Mutations in a minibinder against CheW

The target is the chemotaxis protein CheW from an unclassified Roseateles.

Target sequence: MKRDDEPDDAQTRALAWREAFDQSFVRAPDDRKVERHDFLAIQAGGGRYALRLSEVTGLQALKSLTPCPSRRAELLGLSSFRGQVLPVYDLRVLLGSGTARERPAWWVAARDGPLGLAFDVFECHLRLPGDAIARAGAADSRLFTGETLRSGEQLRPIVSIPSILQRIREVVQQQRPQHLTEKN

Starting binder: MSKEEYLKEVEEYLIEYGLEDKIEIVKNYSENKLRQVYEVFATLVGYFDDSPENKEKIKKLFIKVLKKQ

Backbone model:
């Protein structure tokens, strides 16, 4: 039934996708030794991106949000995931996609910090070998991307969630003077 | 940071915002929960101006964060 058709966790989807892809015209058995990496293919502000599955802990439709009317456009508000309240940021704003025109439909929770990232479209799960990942020379900190994922004819910047976390923590420290935080 | 350091920071936020009655609740949290609560609190404080109106909004948000835990 359709009500049981709700997406399960990303790892279950990764396994199903891997089996379907391996059934195709996969070239040589030697590729079986290659380490595989899992990604979520997404869209934000009309751009196509990839998120490493190892850096997220969930994917949900963005249904409810407690607004946080801050001066910074990137913070949308608070939402909950598995009983934990997280700040949710607009990935379109963080990536510099210009003006957010519509409310983002999806969000993921970061695995290693209290961070939600909202975006427009979840496309699919990708499981690809490491040679599908190309490193850029210098990471563009404004875009939070230092790597690119090749999937067939498509190229997607890989968004670094740890880099986003680091930037947000730097913003928080500058808005709250560091010397007050360090009064040990 | 250790669990004890996260707890201390969360307790200081609660005291600063007049929520001393919530301290016993957070003492029962795991280290991971304390870290998450601490970082959410720090984010809320860092993203708002230090005005009386915003201080009351932050207090209400702290309560919501704790109630959903």
């Amino acid at each position: 039934m359709k009500r049981d058709d709700e997406p399960d966790d990303a790892q279950t989807r990764a396994l199903a996708w891997r089996e379907a892809f391996d059934q195709s015209f996969v070239r040589a058995p030697d590729d079986r030794k290659v380490e595989r990496h899992d990604f979520l293919a997404i869209q934000a502000g009309g751009g196509r991106y990839a998120l490493r599955l190892s850096e997220v802990t969930g994917l949900q439709a963005l249904k409810s949000l407690t607004p946080c009317p801050s001066r910074r456009a990137e913070l949308l508000g608070l939402s909950s995931f598995r009983g934990q309240v997280l700040p949710v940021y607009d990935l379109r704003v963080l990536l510099g996609s210009g003006t957010a025109r519509e409310r983002p439909a999806w969000w993921v929770a970061a695995r290693d910090g209290p961070l939600g990232l909202a975006f427009d479209v979840f496309e699919c799960h990708l499981r690809l070998p490491g040679d599908a990942i190309a490193r850029a020379g210098a990471a563009d900190s404004r875009l939070f991307t230092g790597e690119t994922l090749r999937s067939g004819e498509q190229l997607r910047p890989i968004v670094s969630i740890p880099s986003i976390l680091q930037r947000i923590r730097e913003v928080v420290q500058q808005q709250r003077p560091q010397h007050l935080t360090e009064k040990n | 940071m250790s669990k004890e350091e996260y707890l201390k920071e969360v307790e200081e936020y609660l005291i600063e915002y007049g929520l001393e009655d919530k301290i016993e609740i957070v003492k029962n949290y795991s280290e991971n929960k304390l870290r998450q609560v601490y970082e959410v609190f720090a984010t809320l404080v860092g993203y708002f101006d230090d005005s009386p109106e915003n201080k009351e909004k932050i207090k209400k948000l702290f309560i919501k964060v704790l109630k959903k835990q």

All structures and effects on binding described here come from computation, not experiment.

Step 1. Under the binder mutations Tyr47 to His and Leu61 to Asn, predicted affinity moves downward. Tyr47, in helix 3, lies against the target's Arg72, Glu74, Leu75, Tyr89, Val171 and Val172 and hydrogen-bonds to Glu74. Leu61, in helix 4, meets target Cys68 and Leu78. The variant cannot be placed reliably, but smaller, more polar side chains plausibly cover these patches less well. The starting design remains the baseline.

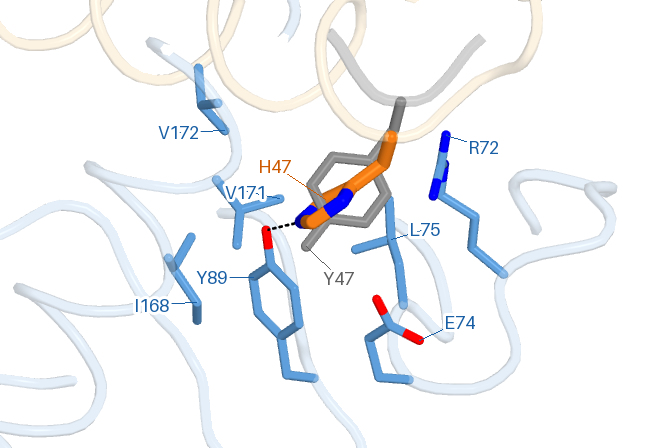
Tyr47 to His near target Arg72, Glu74, Leu75 and Tyr89, with the old side chain gray, the new one orange and target residues blue. These views use one predicted model apiece and draw its polar contacts as dashes; the text follows the consensus of the predictions, so the two can differ.

Step 2. For the variant with Lys64 to Glu and Val65 to Phe, we would expect weaker binding than the baseline's. These helix 4 residues originally touch the target's Thr66 and Val85, respectively. The new binding geometry is uncertain, so the charge reversal and the added bulk are both possible causes. Neither is kept.

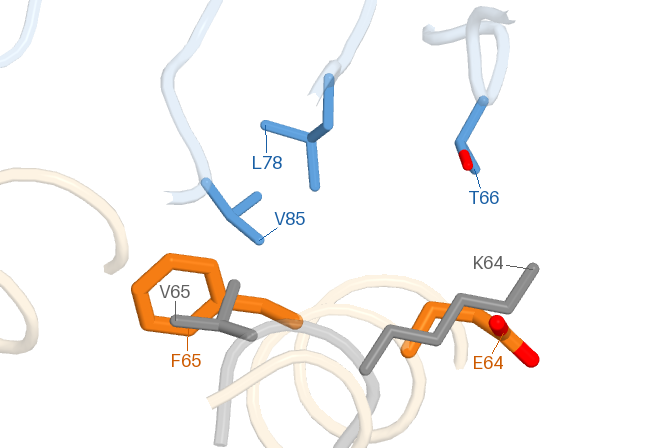
Lys64 to Glu and Val65 to Phe, with target Thr66, Leu78 and Val85.

Step 3. In this binder, Val40 to Ser with Ala42 to Leu is predicted to reduce binding. In helix 3, Val40 rests on the target's Pro114, while Ala42 only grazes target Val172. Serine gives up nonpolar surface and leucine may crowd its site, though no dependable model of the complex supports either explanation. The baseline stands.

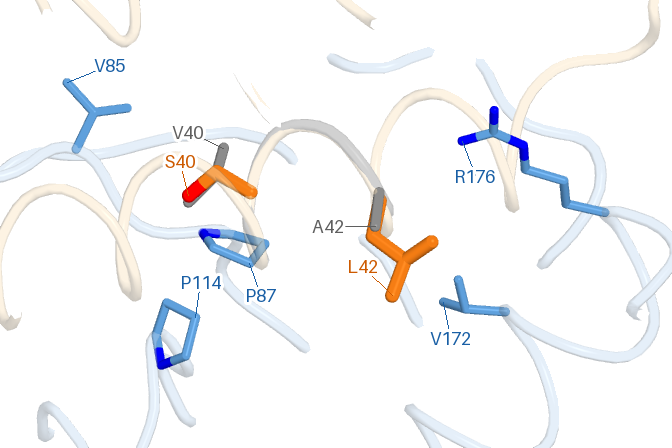
Val40 to Ser and Ala42 to Leu, overlaid on the earlier design's pose, with target Pro87, Pro114 and Val172.

Step 4. Modeling suggests that, upon Tyr13 to Ser and Glu16 to Ala, the binder retains its affinity. Both helix 1 residues engage the target's Arg176, the tyrosine by packing and a hydrogen bond, the glutamate by a salt bridge. Ser13 merely brushes target His179, and Ala16 has no lasting partner. The lost interactions apparently contribute little, perhaps because water competes for them. The baseline is unchanged.

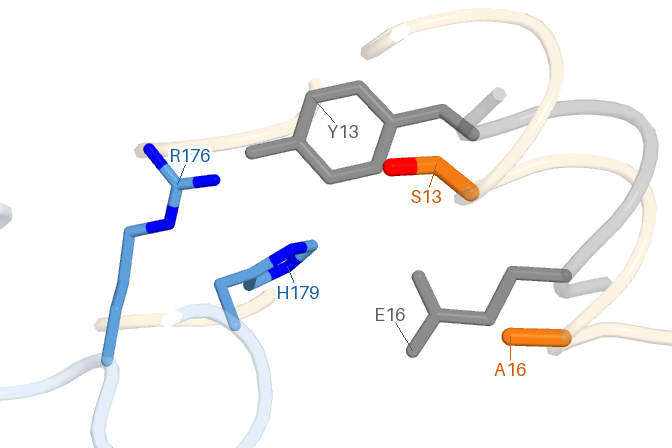
Tyr13 to Ser and Glu16 to Ala, with target Arg176 and His179.

Step 5. The short version for Gln36 to Tyr with Tyr47 to Glu: likely no change in predicted binding. In helix 3, Gln36 touches and hydrogen-bonds to the target's Gln84, whereas Tyr36 spreads across Gln84, Val85 and Pro114 and bonds to the Val85 backbone. Glu47 gains a salt bridge with target Arg72 and hydrogen bonds to Ser70 and Tyr89, but leaves Val171 and Val172 and sits near the like-charged Glu74. Gains and losses may cancel, and the pair is not adopted.

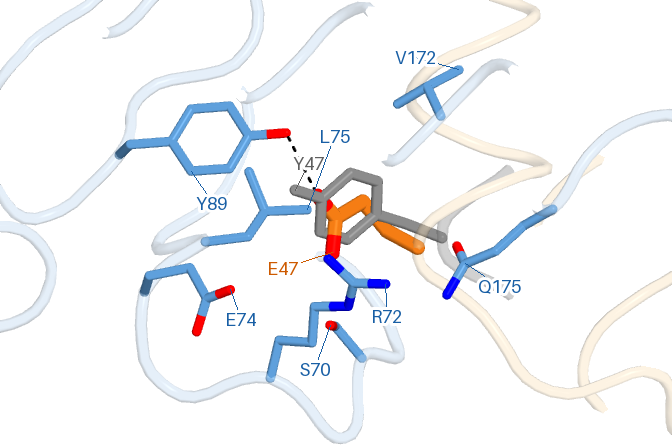
Tyr47 to Glu, with target Ser70, Arg72, Glu74, Leu75 and Tyr89.

Step 6. With Gln36 to Leu and Leu44 to Arg, the modeled complex seems much more loosely bound. Leucine cannot reproduce the side-chain hydrogen bond from Gln36 to the target's Gln84. Leu44, also in helix 3, lies at the edge of target Cys68 and Leu78, a nonpolar setting that probably disfavors a long, charged arginine. The variant's placement is unreliable, and both mutations are dropped.

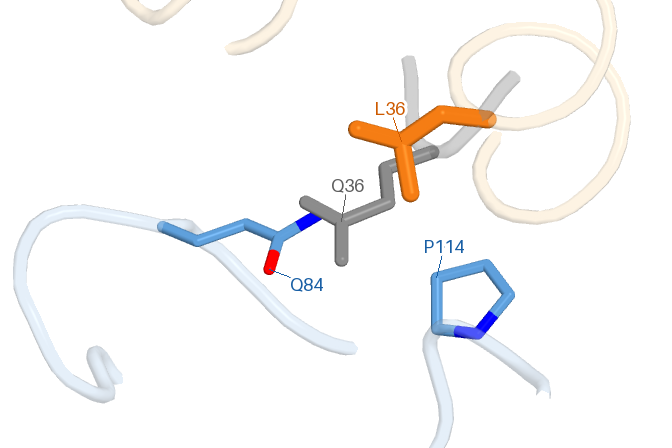
Gln36 to Leu, with target Gln84 and Pro114.

Step 7. Under Lys57 to Arg and Gln69 to Asn, computed affinity hardly moves. Arg57 in helix 4 settles against the target's Pro69, which the lysine only skims. At the binder's C-terminus, Gln69 lightly touches target Gly83 and Val85, and Asn69 just Gly83. Both mutations preserve chemical character at marginal contacts, which may explain the indifference. The baseline stays.

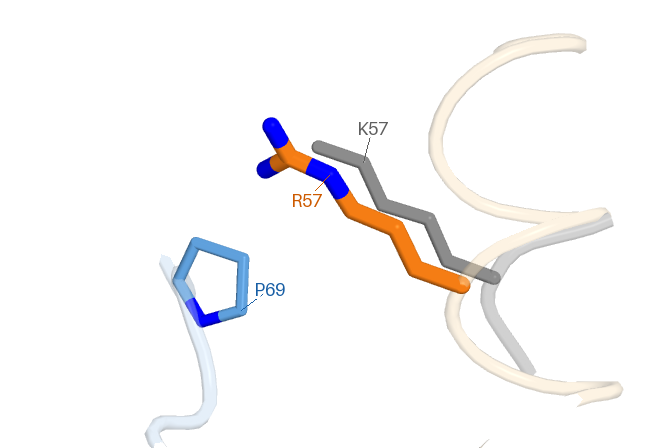
Lys57 to Arg, with target Pro69.

Step 8. For the variant with Tyr47 to Trp and Lys57 to Ser, we would expect binding on par with the baseline's. Tryptophan covers the same target residues as tyrosine, exchanging the hydrogen bond to Glu74 for one to Tyr89 and a backbone bond to Arg72. Ser57 touches target Pro69, and the binder's Phe48 and Leu61 pick up contacts too. The site seems to accept either large aromatic, but the extra contacts bring no evident benefit, and neither mutation is retained.

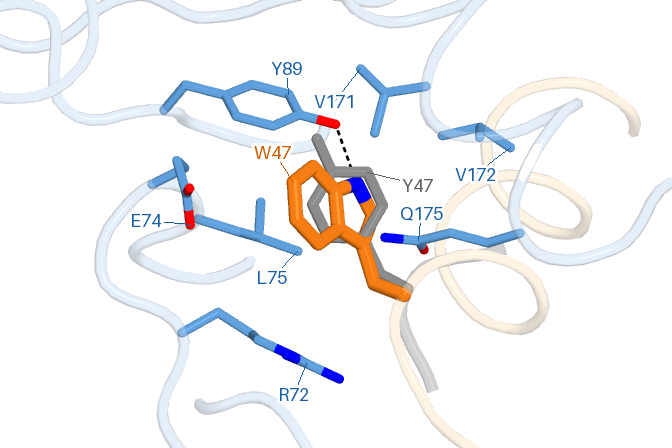
Tyr47 to Trp, with target Arg72, Glu74, Leu75, Tyr89, Val171 and Val172.

Step 9. In this binder, Thr43 to Phe with Gln69 to Asn is predicted to weaken binding. Thr43 in helix 3 sits on the target's Pro87. Since Asn69 appears tolerated in step 7, suspicion falls on the phenyl ring, which may be too large here, although the variant's geometry is too uncertain to show a clash. The starting design continues as the baseline.

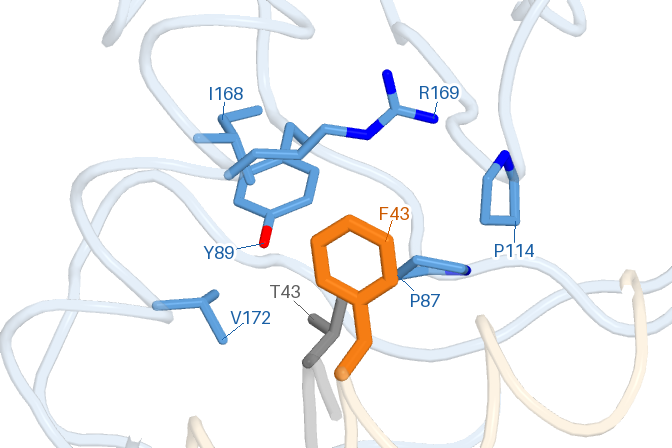
Thr43 to Phe, with target Pro87, Tyr89, Pro114 and Ile168.

Step 10. Modeling suggests that, upon Asn54 to Asp and Lys68 to Phe, the binder gains a great deal of affinity. Position 54 in helix 4 has no steady target partner before or after. In the binder's C-terminal tail, Lys68 touches the target's Val85, while Phe68 reaches both Val85 and Ser80. An uncharged residue may suit the valine better, but this modest difference does not fully explain the gain, and Asp54 may contribute. The double mutant becomes the baseline.

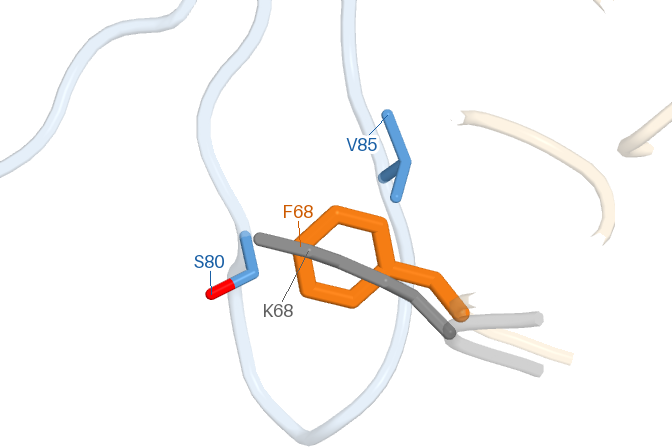
Lys68 to Phe, with target Ser80 and Val85.

Step 11. The short version for Gln36 to Tyr with Gly46 to Ala: predicted binding is likely far worse. Tyr36 keeps a hydrogen bond to the target's Gln84 and adds Pro114 and the Val85 backbone. Gly46 in helix 3 skims target Val171, Val172 and Gln175. Ala46 presses on Val172 and makes a backbone bond to Arg71, while the binder's Tyr47 loses Val172. Given the neutral result with Tyr36 in step 5, the added methyl group is the likelier cause, perhaps by hindering a close approach. The pair is discarded.

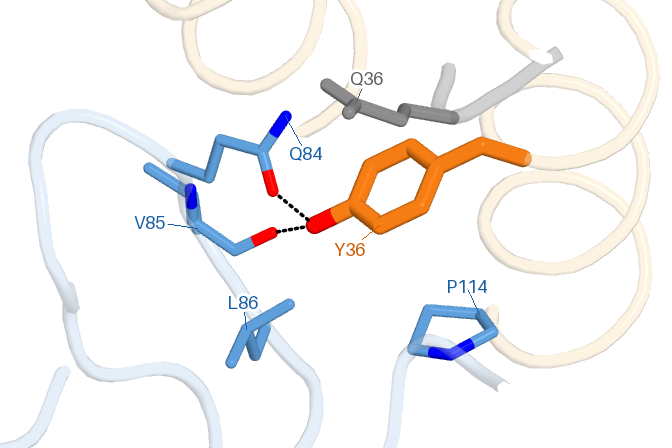
Gln36 to Tyr, with target Gln84, Val85, Leu86 and Pro114.

Step 12. With Thr43 to Ile and Phe48 to Ala, the modeled complex seems more tightly bound. Isoleucine keeps the threonine's contact with target Pro87 and extends to Ile168, a natural partner for a branched hydrocarbon. In the loop after helix 3, Phe48 covers target Cys68, Pro69 and Ser70; Ala48 retains only Pro69 but forms a backbone hydrogen bond to Arg71. The binder's Gly46 also bonds to Arg71, Val40 gains target Pro87, and Leu44 gains Cys68. Together the mutations appear to seat helix 3 more closely, and both join the baseline.

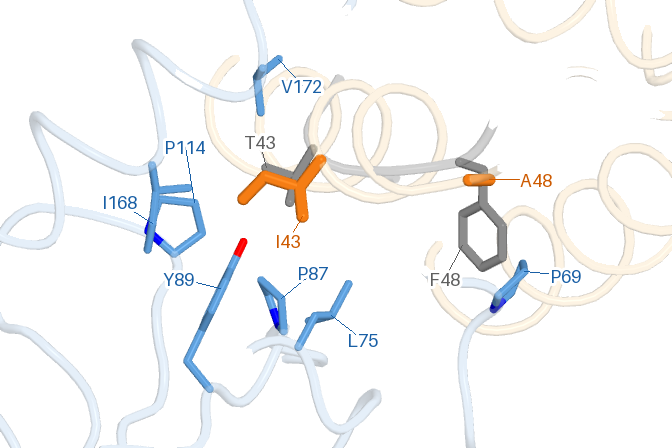
Thr43 to Ile and Phe48 to Ala, with target Pro69, Pro87 and Ile168.

Step 13. Under Gln36 to Tyr and Phe68 to Ser, predicted affinity moves upward. In place of the glutamine's hydrogen bond to target Gln84, Tyr36 packs against Gln84, Val85 and Pro114 and bonds to the Val85 backbone. Ser68 keeps the phenylalanine's contact with Val85 and adds Gln84, so a ring is apparently unnecessary at 68. The small serine may complement the larger tyrosine on this shared patch, though their effects are not separated. Both are carried forward.

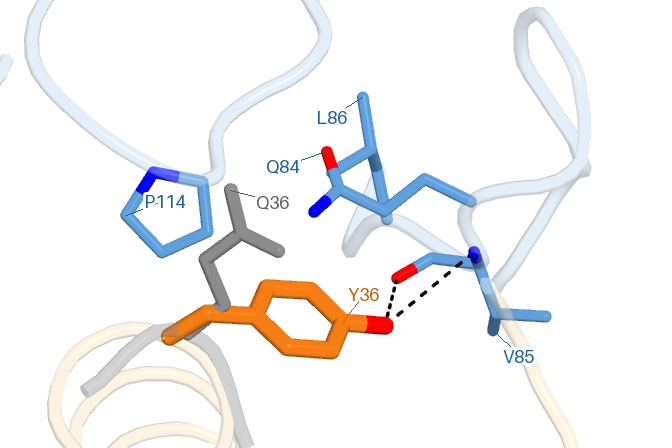
Gln36 to Tyr, with target Gln84, Val85, Leu86 and Pro114.

Step 14. For the variant with Glu16 to Leu and Glu39 to Asp, we would expect binding comparable to the baseline's. Leu16 gives up the salt bridge to target Arg176. The shorter Asp39 in helix 3 still touches target Pro114 but no longer pairs with Arg169. The binder's Val45 loses Arg176, while its Arg35 is no longer close to the like-charged Arg169, a possible compensation. Neither salt bridge looks essential, and the baseline is unchanged.

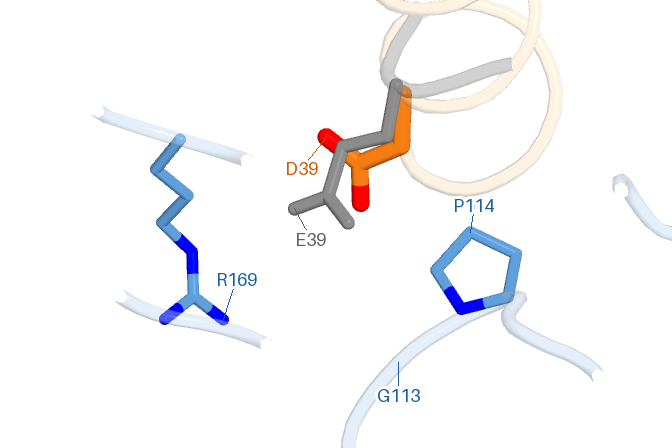
Glu39 to Asp, with target Gly113, Pro114 and Arg169.

Step 15. In this binder, Glu12 to Asp with Leu61 to Ile is not expected to alter binding. Asp12 in helix 1 touches the target's His179, where the glutamate has no steady partner. Ile61 meets target Cys68 and Leu78 just as leucine does, and the binder's Val65 gains contact with target Val85. Either aliphatic side chain seems adequate at 61. The mutations are not kept.

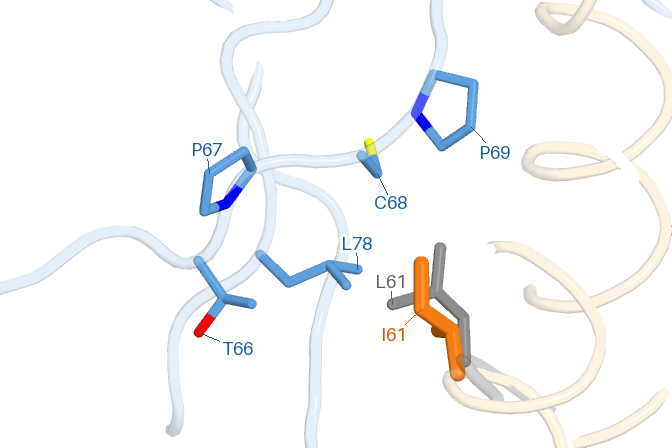
Leu61 to Ile, with target Cys68, Pro69 and Leu78.

The best design is that of step 13, carrying Tyr36, Ile43, Ala48, Asp54 and Ser68. Its interface is modeled with confidence, and it is predicted to bind far better than the starting design.

Final binder: MSKEEYLKEVEEYLIEYGLEDKIEIVKNYSENKLRYVYEVFAILVGYADDSPEDKEKIKKLFIKVLKSQ

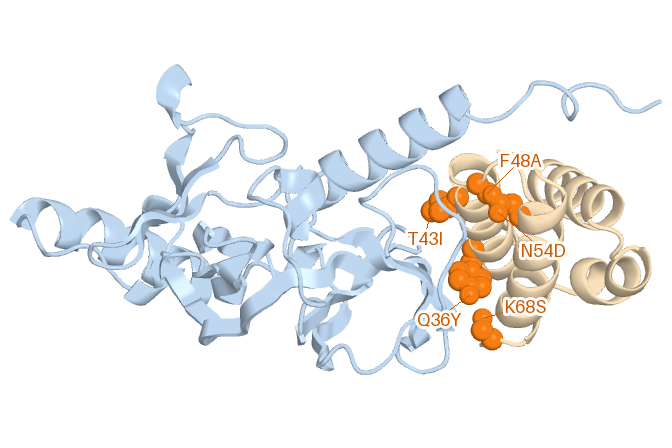
The final complex, with the target pale blue, the binder pale orange and side chains that differ from the start as orange spheres.

Against CheW, the predictions favor a closely fitted helix 3 supported by helix 4, although the paired mutations make single-position preferences inferences. Binder positions 40 and 43 suit moderate aliphatic side chains over the target's Pro87, Pro114 and Ile168, as do 44 and 61 near target Cys68. Tyr or Trp at binder position 47 covers the target patch around Leu75, Tyr89 and Val172, while Gly46 and Ala48 allow backbone bonds to target Arg71. Binder Tyr36 with Ser68 suits the target's Gln84 and Val85, and Asp54 is worth retaining although its role is unclear.

The predictions argue against extra bulk at binder positions 42 and 46, a phenyl ring at 43, a positive charge at 44, small polar residues at 40 and 61, and Glu64 combined with Phe65. Salt bridges to the target's Arg169 and Arg176 appear to matter less than the fit of these central side chains.